Q: The target is a 5'-deoxynucleotidase from Actinomycetes.

Target sequence: MTEELTQVARFLYEAGTLKQSKRTGWWMAGVRDPESVAEHSWRTSLIASIIAKLEGADPARAAFLAVWHDSQETRTGDVNHLAKKYGAGEADPAVVTADQVAGMPEALASTVRELISEYEARESPEAICARDADKLECMLQGIEYKAQGYQHAQRWIDNSRGRLVTKTANELADQLLATDPLDWLRSTLGESN

Starting binder sequence: GLEAIKKILVEKYGIPEENVDKIFAQAPKFKSRENYIKYLKAMLKEFYPDLTQEEYEEAFRDL

A: All structures and binding changes here are computed predictions, not laboratory measurements.

Q: What is the verdict on K22F with I23V in the binder?

A: Strongly detrimental to predicted binding. In helix 2, K22 lies against target W27, and I23 against target W27 and M28. Phenylalanine replaces a flexible chain with a rigid ring, while valine shortens the neighboring side chain. Either could spoil the fit around the tryptophan, but the mutant has no reliable placement to inspect. The starting design stays.

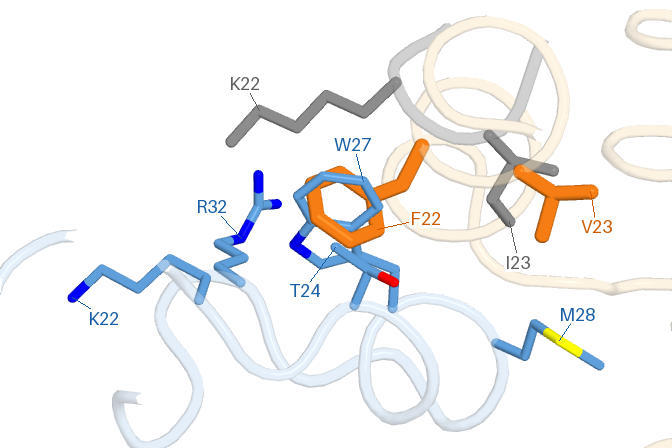
K22F and I23V overlaid on the earlier pose near target W27 and M28, with old side chains gray, new ones orange and target residues blue. The close-ups each come from a single predicted structure, whose polar contacts are dashed; the text follows the consensus of the predictions, so the two can differ.

Q: Is Q26E with N35Q likely to hurt the interaction?

A: No, predicted binding stays about the same. In helix 2, E26 keeps the glutamine's packing on target W27 but loses its hydrogen bond to target T24. Position 35, in helix 3, still only grazes the target. Elsewhere, binder E46 trades a hydrogen bond to target N159 for a salt bridge with target R155. Gains and losses may cancel, and neither mutation is kept.

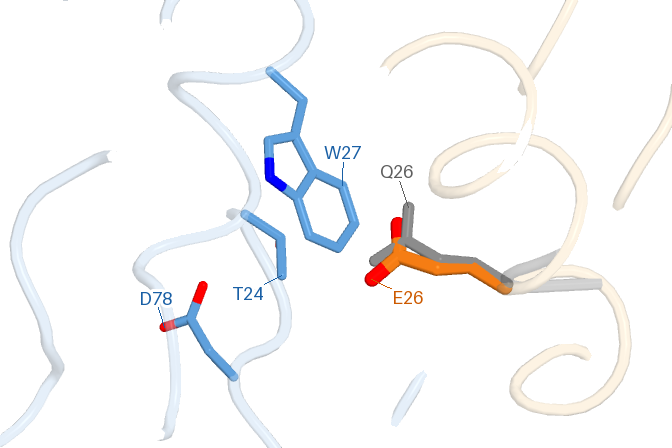
Q26E with target T24, W27 and D78.

Q: Does binding survive A4E, K29Q, L44M and Y56F intact?

A: Yes, and it is predicted to improve. Positions 4, 44 and 56 make no lasting target contact before or after. At the end of helix 2, K29 has a backbone hydrogen bond with target G89, whereas Q29 only brushes that loop, so the mutated residues' contacts don't explain the gain. Elsewhere, binder L9, M43 and E46 gain packing on target M28, W156 and L82, respectively, suggesting that the helices settle more snugly. All four mutations carry forward, with none individually credited.

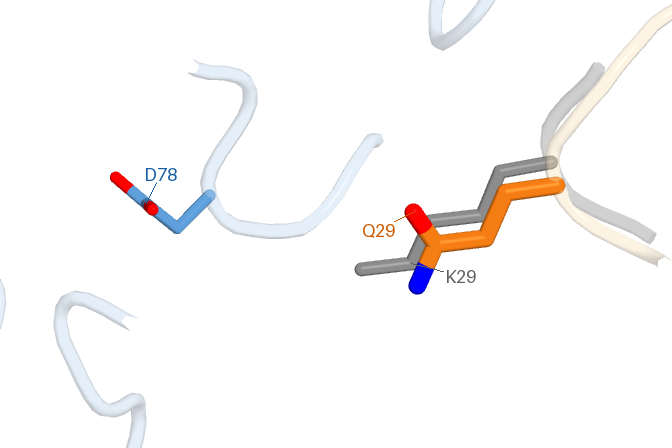
K29Q with target D78.

Q: Is the mutant with Q29M, F30L, K38H and E46D a better binder than the best design so far?

A: No, it is predicted to be much poorer, with no dependable pose. Q29 makes little contact, but binder loop residue F30 covers target A83, Y86 and A88, and K38 in helix 3 rests on that same tyrosine. Binder E46 now hydrogen-bonds to target H81 and W156. Leucine, histidine and aspartate shorten the reach at 30, 38 and 46, though the cause can't be singled out.

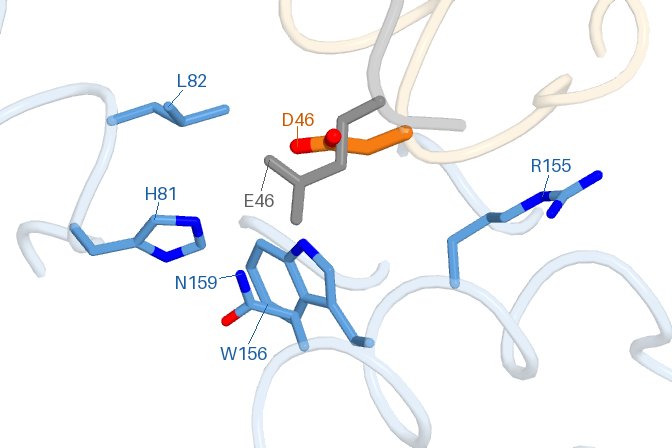
E46D overlaid on the earlier pose, with target H81, L82, R155 and W156.

Q: Would E18S, Q26P, K31R and E46D help or hurt?

A: They are predicted to hurt badly, leaving the pose uncertain. Serine cannot keep binder E18's salt bridge with target R32. Proline cannot make Q26's hydrogen bond to target T24, and may distort helix 2. Binder K31 bonds to target G87 through its backbone, which arginine could also do. E46D again shortens an interface side chain, but its share of the loss is unknown.

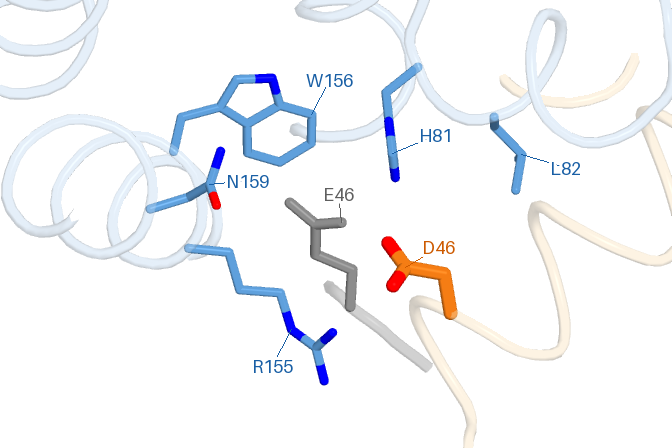
E46D with target H81, L82, R155 and W156.

Q: What is the verdict on L9F, Y13F, Q29N and Y39F?

A: Very detrimental, by prediction. In helix 1, F9 still packs on target M28, but F13 loses the tyrosine's contact with target H152. N29 remains peripheral. In helix 3, F39 keeps its packing on target L82, A83 and Y86, but without a hydroxyl it loses the hydrogen bond to target N80. Binder I15 and Q26 also lose packing. The tyrosine hydroxyls may help position the binder, although neither is tested alone.

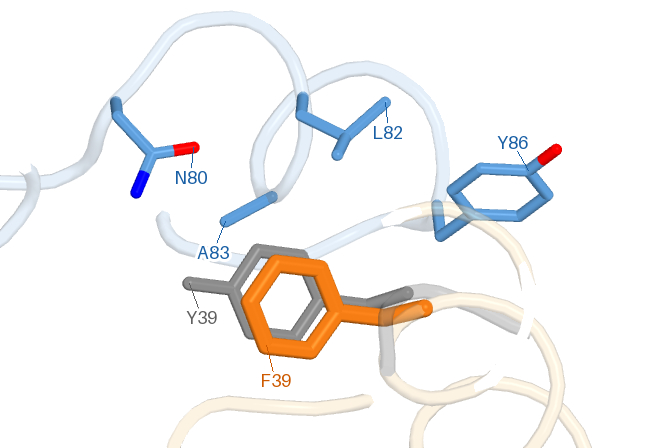
Y39F with target N80, L82, A83 and Y86.

Q: Are K22E, K31E, N35Q and L40V likely to hurt the interaction?

A: Yes, a large loss is predicted, and no clear pose emerges. Binder K22 lies on target W27, K31 bonds to the backbone of target G87, N35 rests on target Y86, and L40 skims target M28. Two charges are reversed at once. Lysine's long, positively tipped chain may suit the tryptophan better than glutamate or the earlier phenylalanine, but both replacements come with other mutations.

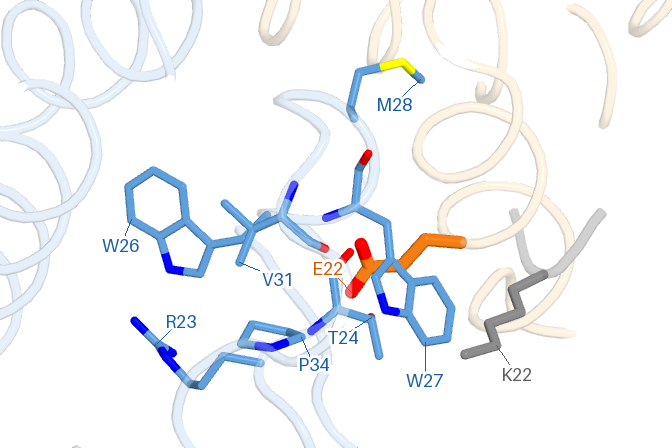
K22E overlaid on the earlier pose, with target R23, T24, W27 and M28.

Q: Does binding survive N19L, F30N, E46D and F47W intact?

A: No, it is predicted to weaken sharply, with no trustworthy pose. In helix 2, N19 hydrogen-bonds to the backbone of target W27 and V31, which leucine's side chain cannot do. F30N removes a ring from a largely nonpolar patch. Beside the shortened position 46, F47 sits among target M28, A29, H152 and W156, where tryptophan may be too bulky.

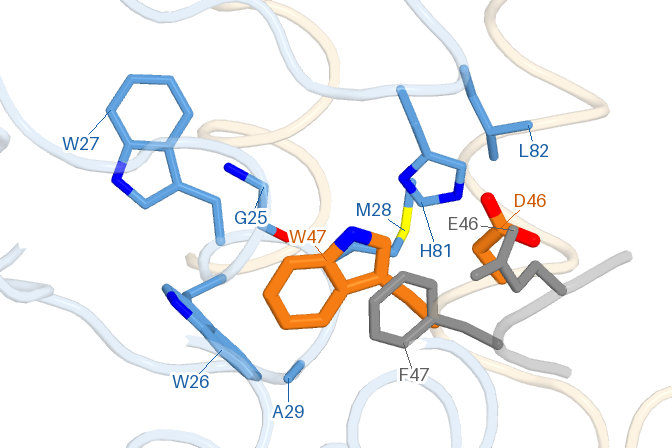
E46D and F47W overlaid on the earlier pose, with target M28, A29, H81 and L82.

Q: Is the E46D and F47V mutant a better binder than the best design so far?

A: Yes, it is predicted to be better. At the end of helix 3, D46 gives up the glutamate's contacts with target H81, L82 and W156, and forms a salt bridge with target R155. V47 keeps contact with target M28, H152 and W156, loses A29 and adds R155. The smaller pair may fit more comfortably against the arginine. The salt bridge may not be the whole explanation, since E46 forms one in the Q26E/N35Q mutant with no net gain. Both mutations carry forward, showing that D46 can work in the right company.

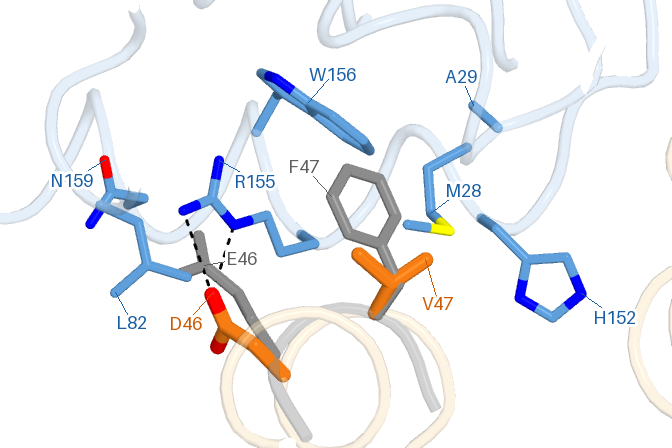
E46D and F47V with target M28, H152, R155 and W156.

Q: Would F30L with K38S help or hurt?

A: The pair is expected to hurt a great deal. L30 still reaches target A88 but loses the phenylalanine's packing on target A83 and Y86. S38 still touches that tyrosine, and binder N35 gains a hydrogen bond to its backbone, while binder V47 loses target R155. Leucine probably covers the patch too poorly, though the serine may contribute.

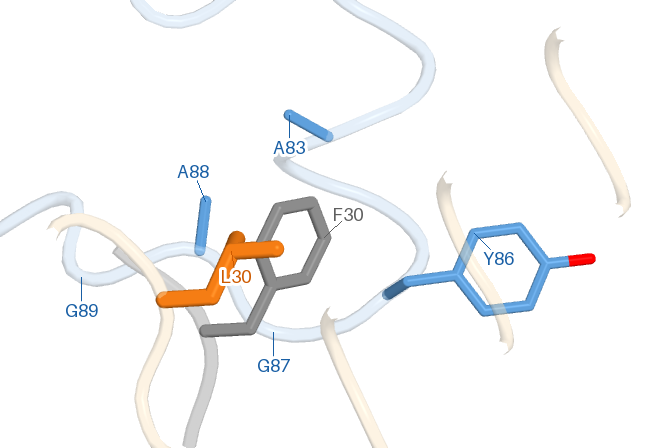
F30L with target A83, Y86 and A88.

Q: What is the verdict on I15F, K22F, F30L and N35Y?

A: Highly detrimental in the prediction, with no settled pose. Binder loop residue I15 packs on target G30, K22 lies on target W27, and N35 just reaches target Y86 and G87. Rings at these positions could crowd the interface, while F30L removes the ring covering target A83 and Y86. The effects can't be separated.

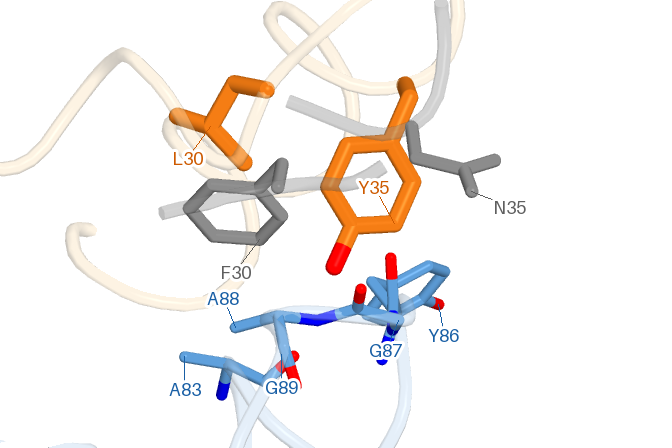
N35Y and F30L overlaid on the earlier pose, with target A83, Y86, G87 and A88.

Q: Are P16I, I23P, Q26R and Y39H likely to hurt the interaction?

A: Yes, severely, according to a prediction that leaves the placement unresolved. P16I removes a rigid loop residue resting on target G30 and R32. I23P puts a likely helix breaker against target W27 and M28. Arginine may not reproduce Q26's hydrogen bond to target T24, and histidine may fall short of Y39's partner, target N80.

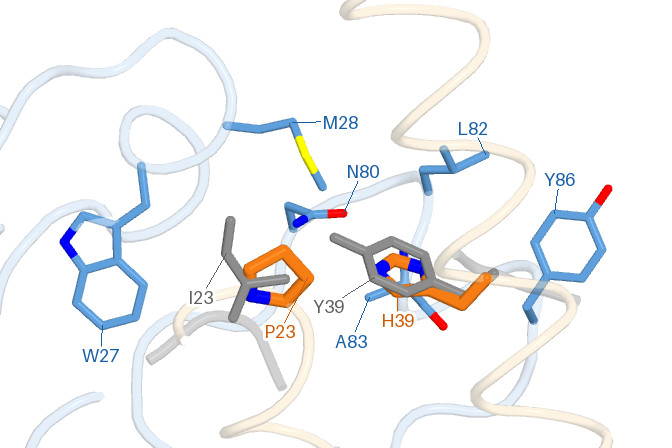
Y39H and I23P overlaid on the earlier pose, with target W27, M28, N80 and Y86.

Q: Does binding survive P16E with Q29I intact?

A: No, predicted binding drops steeply and the pose is unreliable. Glutamate might seem suited to target R32, but it sacrifices P16's ring, which may shape the binder's loop. In the best design so far, Q29 has a backbone hydrogen bond with target G89, and branched isoleucine could disturb that geometry. Either explanation is tentative.

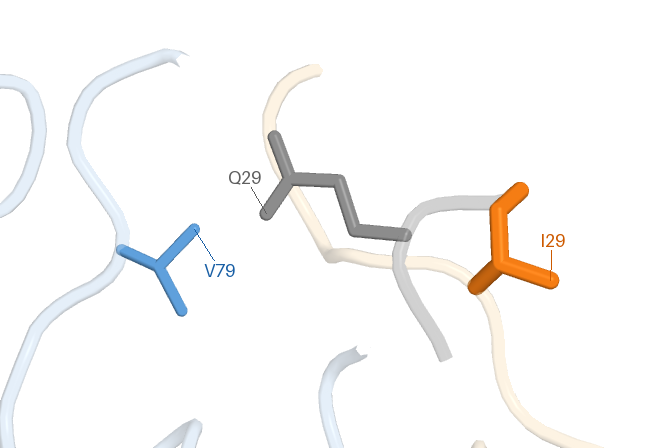
Q29I overlaid on the earlier pose, with target V79.

Q: Does the mutant with N19V, I23F, Y39W and V47A beat the best design so far?

A: No, it is modelled as a far poorer binder, without a credible pose. Valine lacks the amide that links N19 to the target backbone. I23F adds bulk against target W27 and M28, and Y39W removes the hydroxyl that bonds to target N80. Alanine may underfill V47's site beside target H152 and W156.

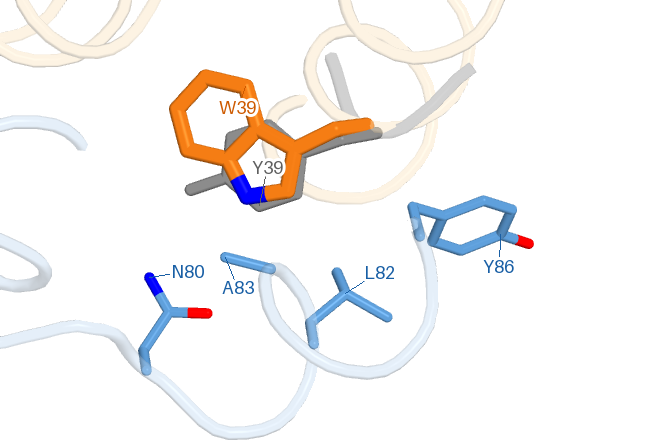
Y39W overlaid on the earlier pose, with target N80, L82, A83 and Y86.

Q: Would F30E, A42I, V47L and Y48F help or hurt?

A: They are predicted to hurt greatly, and no firm pose results. F30E puts charge on a largely nonpolar patch. Binder A42 sits against target L82 and Y86, perhaps leaving no room for isoleucine. Y48F removes the hydroxyl that bonds to the backbone of target M28. Size alone is a weak case against V47L, since the larger phenylalanine fits there in earlier designs.

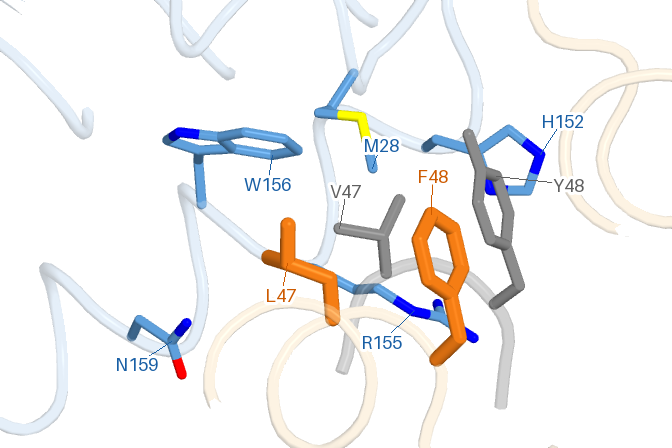
V47L and Y48F with target M28, H152, R155 and W156.

Q: What is the verdict on L9A with Y48V?

A: Strongly detrimental to computed binding. A9 loses the leucine's light touch on target M28. In the loop after helix 3, V48 loses the tyrosine's packing on target M28 and H152, along with its hydrogen bond. Binder Y13 now bonds to the backbone of target M28, but binder V47 loses target R155 and W156. Removing the tyrosine is the likelier cause, though L9A could also loosen the fold.

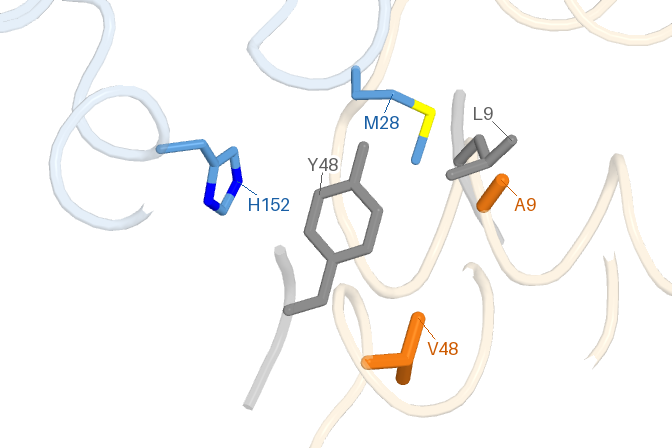
Y48V and L9A with target M28 and H152.

Q: Which design comes out best overall?

A: The one carrying A4E, K29Q, L44M, Y56F, E46D and F47V. It has a confidently modelled interface and is predicted to bind far better than the starting design.

Final binder sequence: GLEEIKKILVEKYGIPEENVDKIFAQAPQFKSRENYIKYLKAMMKDVYPDLTQEEFEEAFRDL

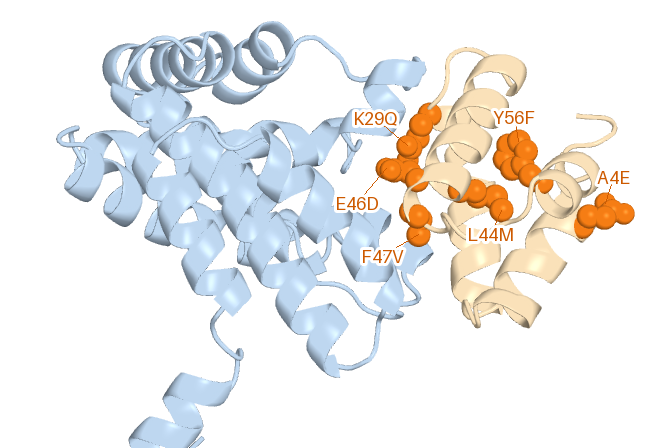
The final complex, with the target pale blue, the binder pale orange and side chains that differ from the start as orange spheres.

Q: What does this target want from a binder?

A: The predictions favor close packing around target W27 and M28, supplied by binder K22, I23 and Q26, with N19's amide bonding to the target backbone. Beside them, binder P16 and acidic E18 meet target R32. The patch at target L82, A83, Y86 and A88 appears to suit an aromatic F30, a small A42 and a tyrosine at 39 whose hydroxyl reaches target N80. Around target H152, R155 and W156, the favored combination is an acidic D46, a compact nonpolar V47 and tyrosines at 13 and 48.

The predictions argue against replacing F30, stripping the hydrogen-bonding groups from N19, Y39 or Y48, and putting prolines or extra rings into helix 2. Every mutant combines mutations, so these preferences for individual positions remain inferences.